Researcher: The target is a DUF4258 domain-containing protein from the Parcubacteria group: MKNFRKAKEFFWTNHAQRKMRFYRLSESRVKRVLHTPKRVEQGIAPDTAAMMQRAGTLKHPYEIWVMVQDTDKHRKIISAWRYPGTTKPGEPLPEEILREVELSIKQ

The starting design is a 63-residue minibinder: SLPEQLKAAATDMIEAIDEDDERRARRAAIRIAQLAEEMKRRGIPVDEVQVRLAPFAFLGPPQ

The two are predicted to dock like this:
């Protein structure tokens, strides 16, 4: 007989839901990243982490990332996105992000 | 200090997301990126992957 209990309850922020709609990421896909991440990065904010899985093809790779904040009661899904290409330590930000940051600075 | 300001900006982003305040969250994400670039210019150690990802986590994709 299987004991039906959840280990931890998920809370999906409105921001994450908007990002998931934009990137066409289902709850199931996000949960899969969190269950078997290829890489986990410690977040800057307290109790946060960003987790990823590789996706795409060998010729056209991309990554699926999920950012979470954990509490003693639940796991909060802060954001989710598809990152074009692959991330490596020491690489610069994608040009698209740098341009957006620069435009925001100029006001 | 810059590391303390970076942590405060990241915390502010999370709080803004919790409150569904997209404008505040966007401003915080931009501030994270600005602080990270300044820390890099000054040679202050920073987690490069998280600095690269935090603005991307919130700022929109191209077009």
């Amino acid at each position: 007989m299987k004991n039906f209990r959840k280990a931890k309850e998920f809370f999906w922020t409105n921001h994450a839901q908007r990002k998931m709609r934009f990137y066409r990421l289902s709850e199931s896909r996000v949960k899969r990243v969190l269950h078997t991440p290829k890489r986990v990065e410690q977040g800057i904010a307290p109790d946060t982490a960003a987790m990823m899985q590789r996706a795409g093809t060998l010729k056209h790779p991309y990554e699926i990332w999920v950012m979470v904040q954990d509490t003693d009661k639940h796991r909060k899904i802060i954001s989710a996105w598809r990152y074009p290409g692959t991330t490596k330590p020491g690489e610069p930000l994608p040009e698209e992000i740098l341009r957006e940051v620069e435009l925001s600075i100029k006001q | 200090s810059l590391p303390e300001q970076l942590k405060a900006a990241a915390t502010d982003m999370i709080e803004a997301i919790d409150e569904d305040d997209e404008r505040r969250a966007r401003r915080a994400a931009i501030r994270i990126a600005q602080l990270a670039e300044e820390m890099k210019r000054r040679g202050i150690p920073v987690d490069e992957v998280q600095v690269r990802l935090a603005p991307f986590a919130f700022l929109g994709p191209p077009q």

How does it sit?

Modeller: All structures and outcomes here are computed predictions, plausible but unverified by measurement. The binder's first helix lays Leu6, Ala10 and Ile14 against target Ile44, Ala45 and Ile78. Binder Asp20 and Glu22 form salt bridges with target Arg18. On the third helix, Leu53, Phe56 and Ala57 cover the target's aromatic Trp65, Trp81 and Tyr83. This design is our template until a mutant improves on it.

Researcher: What about tyrosine in place of Glu22, lysine in place of Arg52 and tyrosine in place of Phe58?

Modeller: That mutant is a poorer predicted binder. Position 22, on the second helix, loses its salt bridge to target Arg18 and hydrogen bond to His15. Lys52 still bonds to the target backbone, but no longer to Tyr83, and the ring at 58 shifts from target His15 to Met67. The lost polar contacts may be responsible, though no mutation is isolated.

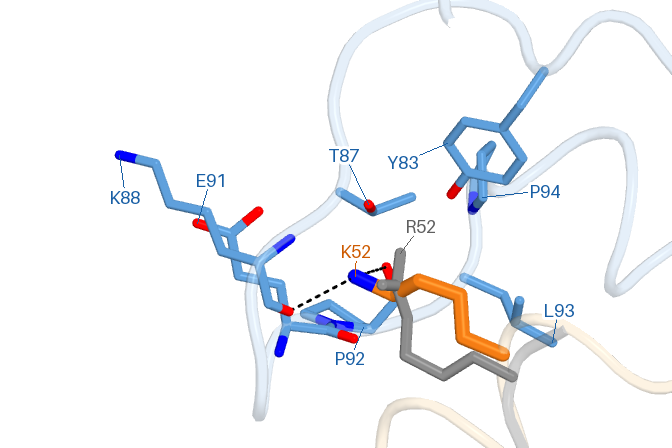
Lysine (orange) in place of Arg52 (gray), with target residues including Tyr83, Lys88 and Glu91 in blue. Dashes in these pictures mark polar contacts in a single prediction; some don't hold up in repeat predictions, and the text doesn't count them.

Researcher: And leucine in place of Glu22, valine in place of Ala54 and tyrosine in place of Phe58?

Modeller: Predicted affinity is lower. Leu22 rests against target Arg18 but cannot pair with its charge, while Val54 and Tyr58 only graze the target. Both mutants so far remove Glu22 and introduce Tyr58, so either change could be costly.

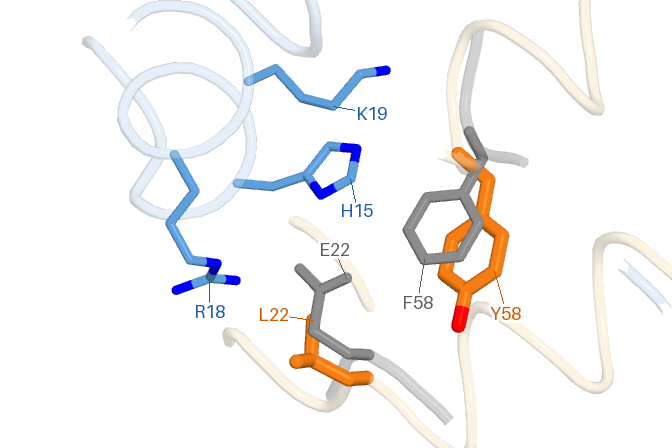
Tyrosine in place of Phe58 and leucine in place of Glu22, with target His15, Arg18 and Lys19.

Researcher: Serine in place of Ile17, histidine in place of Val49 and glutamine in place of Phe58?

Modeller: These are predicted to be severely damaging, and the binder has no reliable placement. In the template, Ile17 and Phe58 both touch target His15, and Val49 lies against target Glu41 and Pro89. Making all three polar plausibly removes too much hydrophobic contact.

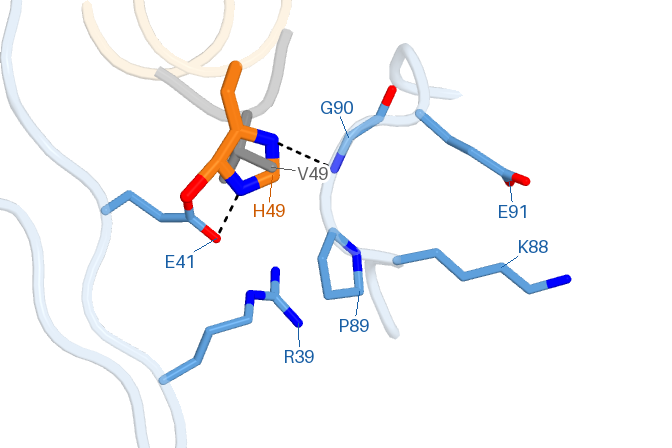
Histidine in place of Val49, with target Arg39, Glu41 and Pro89.

Researcher: Methionine in place of Lys7, leucine in place of Thr11 and histidine in place of Leu59?

Modeller: This mutant is predicted to bind far more weakly, with no dependable bound structure. Lys7 and Thr11 only brush the target's Ile44–Pro46 loop, and Leu59 contacts target Glu100. Those modest contacts don't explain so large a loss.

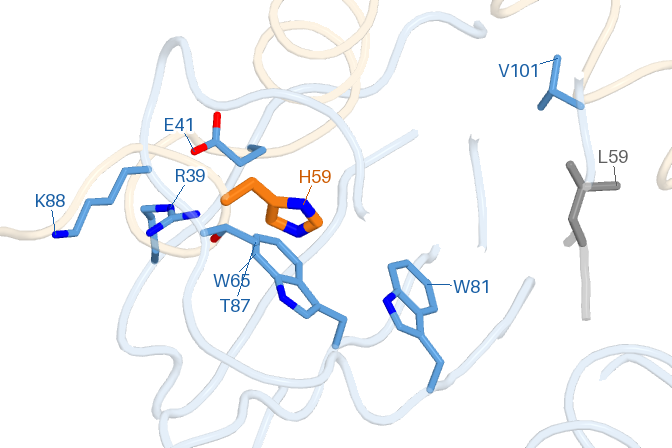
Histidine in place of Leu59, overlaid on the template's pose, with target Glu41, Trp65 and Trp81.

Researcher: What does valine in place of Phe58 do alone?

Modeller: Predicted affinity is much higher, and this becomes the template. Phenylalanine on the third helix lies against target His15, whereas valine just skims His15 and Lys19. Binder Leu53 also gains contact with target Ala50. A compact side chain may let the helix settle better, though the contacts alone don't account for the size of the gain.

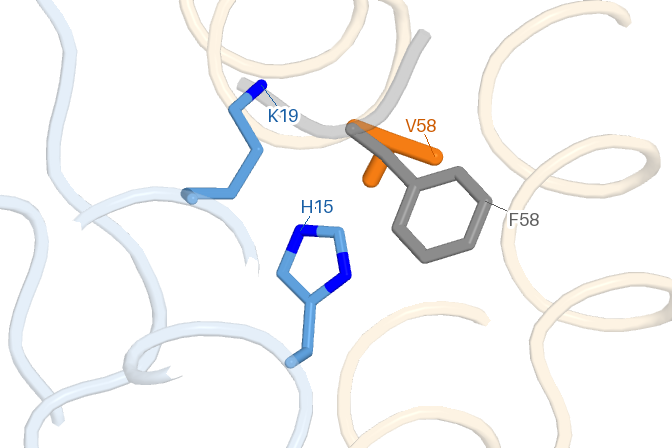
Valine in place of Phe58, with target His15 and Lys19.

Researcher: Asparagine in place of Leu53?

Modeller: It is predicted to be neutral, so the template stays. Asparagine keeps contact with target Ala50 and trades Trp65 for Trp81, while binder Arg26 loses its salt bridge to target Glu100. Despite its aromatic neighbours, this position apparently doesn't require leucine.

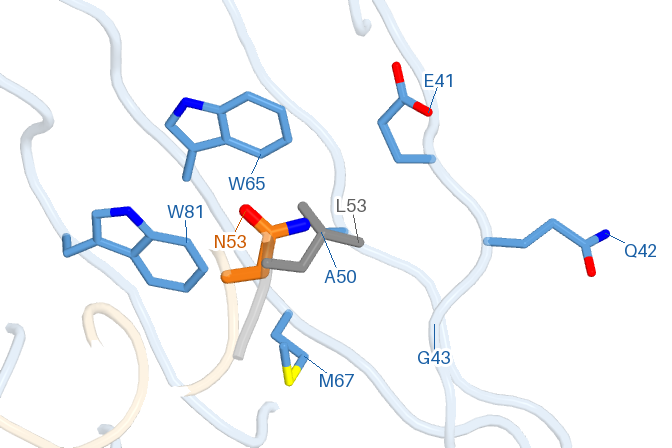
Asparagine in place of Leu53, with target Ala50, Trp65 and Trp81.

Researcher: Histidine in place of Arg52?

Modeller: Predicted affinity is about the same, and arginine stays. Arginine hydrogen-bonds to the backbone of target Lys88 and Glu91. Histidine keeps only the Glu91 bond but lies along the target loop from Glu91 to Pro94, which may compensate.

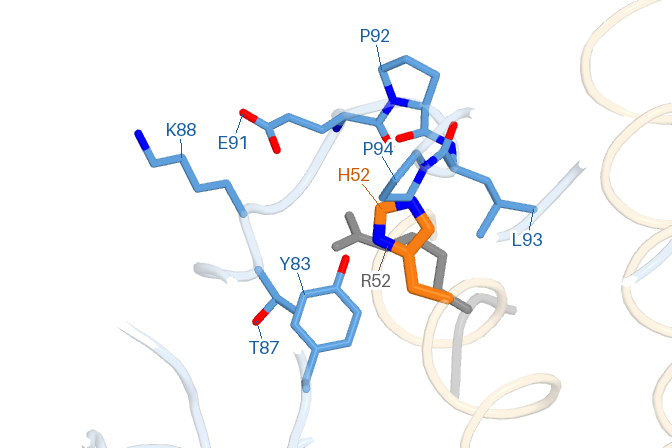
Histidine in place of Arg52, with target Lys88 and Glu91 through Pro94.

Researcher: Glutamate in place of Leu59?

Modeller: This is a better predicted binder and the new template. Leucine's contact with target Glu100 gives way to a hydrogen bond from the Glu59 backbone to target Lys19. Binder Pro61 gains a backbone bond to target Tyr23 and contact with Trp81. With no new salt bridge, the benefit may come from repositioning the binder's tail.

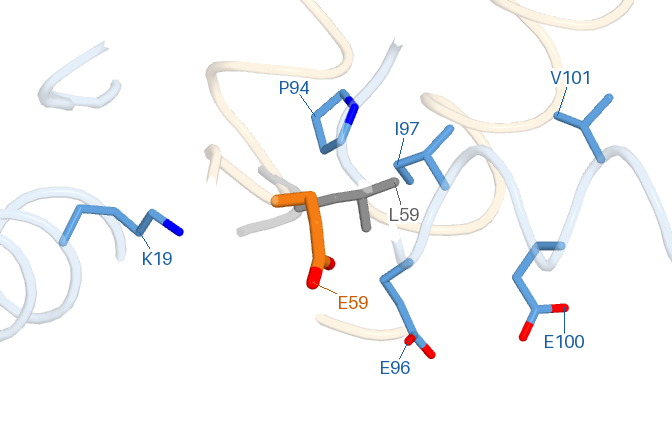
Glutamate in place of Leu59, with target Lys19, Ile97 and Glu100.

Researcher: Serine in place of Val49, aspartate in place of Leu53 and valine in place of Pro55?

Modeller: Together they are predicted to be beneficial, and all three enter the template. Position 49 exchanges contact with target Glu41 for a hydrogen bond to the Gly90 backbone. Val55 reaches target Leu93, where proline had no steady contact, and removing proline may also steady the third helix. Asp53 gives up target Trp65, Met67 and Trp81 and sits near the like-charged Glu41. That looks unfavorable, but the individual contributions can't be separated.

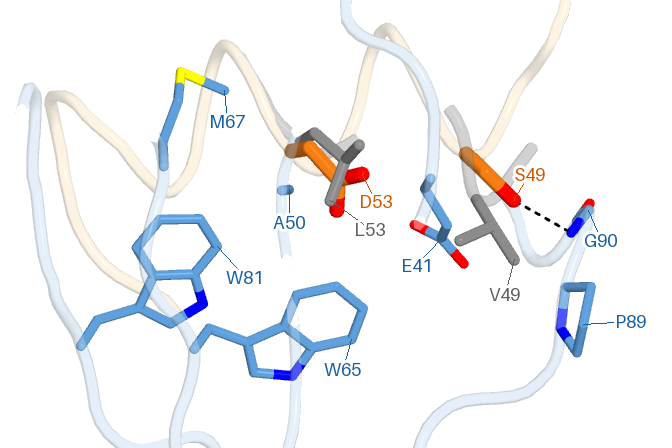
Aspartate in place of Leu53 and serine in place of Val49, with target Glu41, Ala50, Trp65 and Gly90.

Researcher: Then valine in place of Asp53?

Modeller: The mutation is predicted to be neutral and isn't kept. Valine restores contact with target Trp65, Met67 and Trp81, but binder Arg52 loses a salt bridge to target Glu41. The effects may cancel.

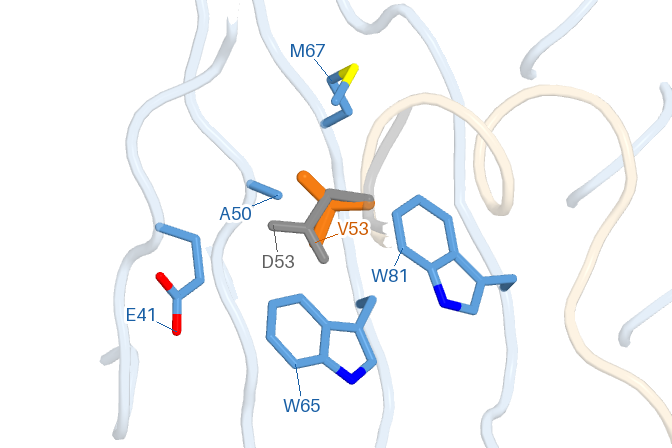
Valine in place of Asp53, with target Glu41, Trp65, Met67 and Trp81.

Researcher: Isoleucine in place of Asp53?

Modeller: Predicted affinity hardly moves, so aspartate stays. Isoleucine makes the same contacts as valine with no loss elsewhere. That weakens the cancellation idea and suggests that filling this spot adds little.

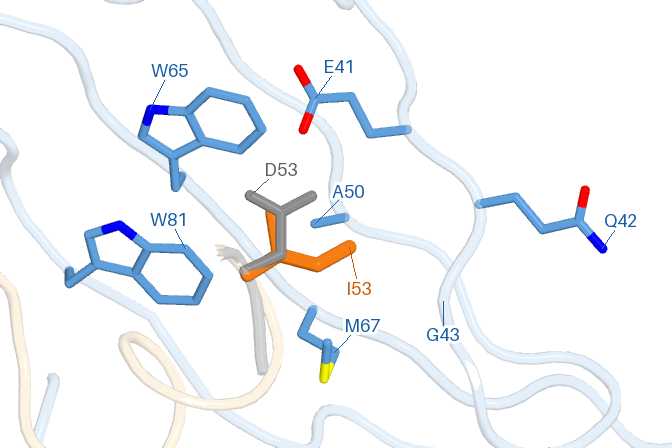
Isoleucine in place of Asp53, with target Ala50, Trp65, Met67 and Trp81.

Researcher: Asparagine in place of Asp53?

Modeller: It is predicted to be tolerated, without displacing the template. The amide replaces a like-charge encounter with a hydrogen bond to target Glu41, and touches Trp65 and Trp81. Even this better-looking chemistry brings no clear gain, so position 53 seems permissive.

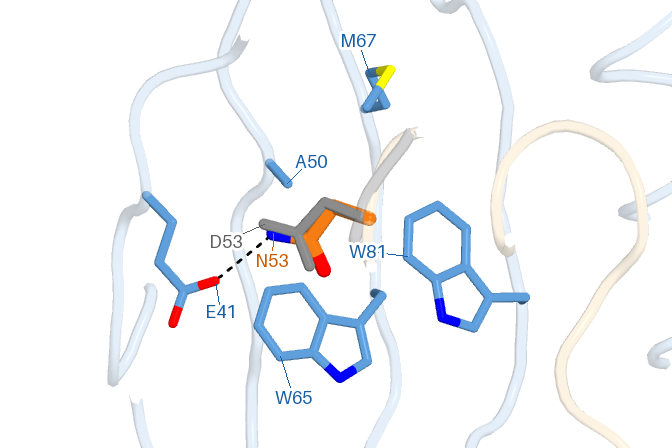
Asparagine in place of Asp53, with target Glu41, Trp65 and Trp81.

Researcher: Leucine in place of Asp20, isoleucine in place of Gln50 and glutamate in place of Arg52?

Modeller: That is a far poorer predicted binder, with no trustworthy placement. In the template, loop residue Asp20 bonds to target Asn14 and Arg18, Gln50 to the backbone of target Gln42 and Gly43, and Arg52 to target Glu41 and Glu91. Hydrocarbon side chains cannot make such bonds, and glutamate would face two acids, so all three mutations could contribute.

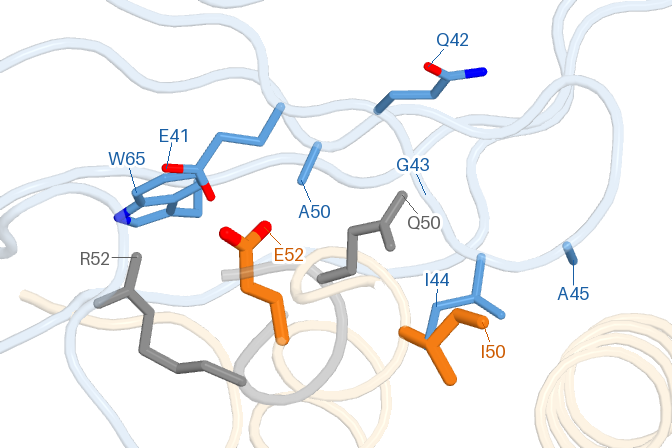
Glutamate in place of Arg52 and isoleucine in place of Gln50, overlaid on the template's pose, with target Glu41 through Ala45.

Researcher: Glycine in place of Leu6, asparagine in place of Ile17 and isoleucine in place of Phe56?

Modeller: Predicted affinity is far lower, and the binding arrangement becomes uncertain. Leu6 normally covers target Ile44, Ile17 meets target Thr13, His15 and Ile78, and Phe56 nestles among target Trp81, Tyr83, Pro94 and Ile97. Weakening three hydrophobic anchors at once is the likely cause.

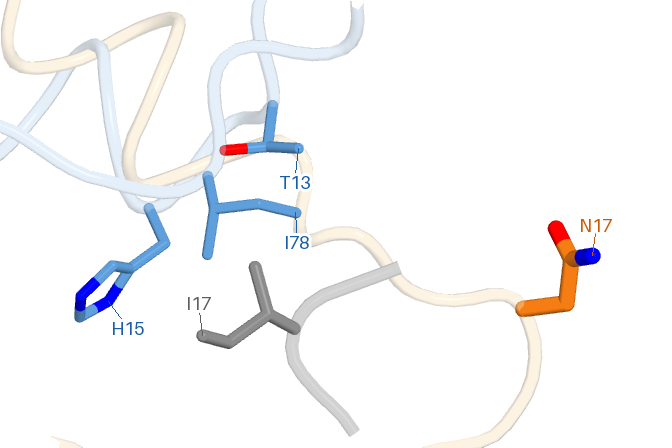
Asparagine in place of Ile17, overlaid on the template's pose, with target Thr13, His15 and Ile78.

Researcher: Glutamate in place of Gln34, glutamine in place of Glu37 and threonine in place of Ser49?

Modeller: The set is predicted to be neutral, leaving the template unchanged. On the second helix, positions 34 and 37 still touch target Ile105 and Leu98, probably because their shapes change little. Threonine, with a hydroxyl like serine's, keeps the bond to target Gly90 and adds contact with Glu41.

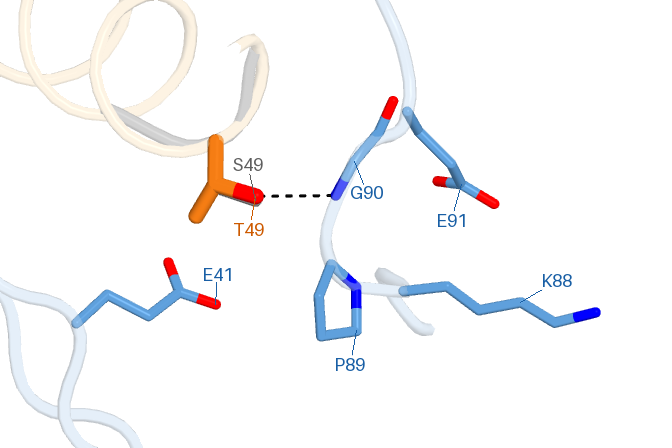
Threonine in place of Ser49, with target Glu41 and Gly90.

Researcher: Leucine in place of Ile32?

Modeller: This mutant is predicted to bind about as tightly as the template, which stays. Leucine, on the second helix, meets target Ile44 more fully, while binder Gln50 loses some contact with target Gly43. Either isomer seems to fit.

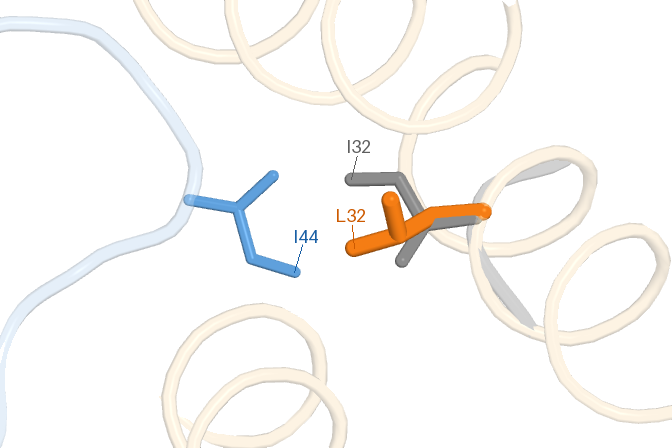
Leucine in place of Ile32, with target Ile44.

Researcher: Which design is best overall?

Modeller: The template carrying Ser49, Asp53, Val55, Val58 and Glu59, a far better predicted binder than the start, with a confidently modelled interface: SLPEQLKAAATDMIEAIDEDDERRARRAAIRIAQLAEEMKRRGIPVDESQVRDAVFAVEGPPQ

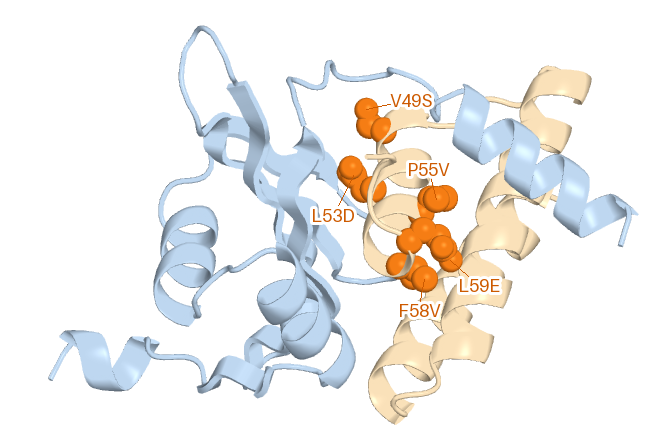
The final complex, with the target pale blue, the binder pale orange and side chains that differ from the start as orange spheres.

Researcher: What does this target want from a binder?

Modeller: The predictions favor hydrophobic side chains at binder positions 6, 14 and 17, and an aromatic at 56 against target Trp81 and Tyr83. Around these, they favor acids at 20 and 22 facing target Arg18, and side chains at 50 and 52 that hydrogen-bond to the target backbone. Those preferences rest mostly on contacts and combined mutations.

The clearest single gains come from valine rather than phenylalanine at 58 and glutamate rather than leucine at 59. A small hydroxyl residue at 49 and valine at 55 are favored as part of a group, while 53 accepts polar and hydrophobic residues alike. The predictions argue against bulky rings at 58, shrinking the hydrophobic anchors or making them polar, removing the acids near target Arg18, and reversing the charge at binder position 52.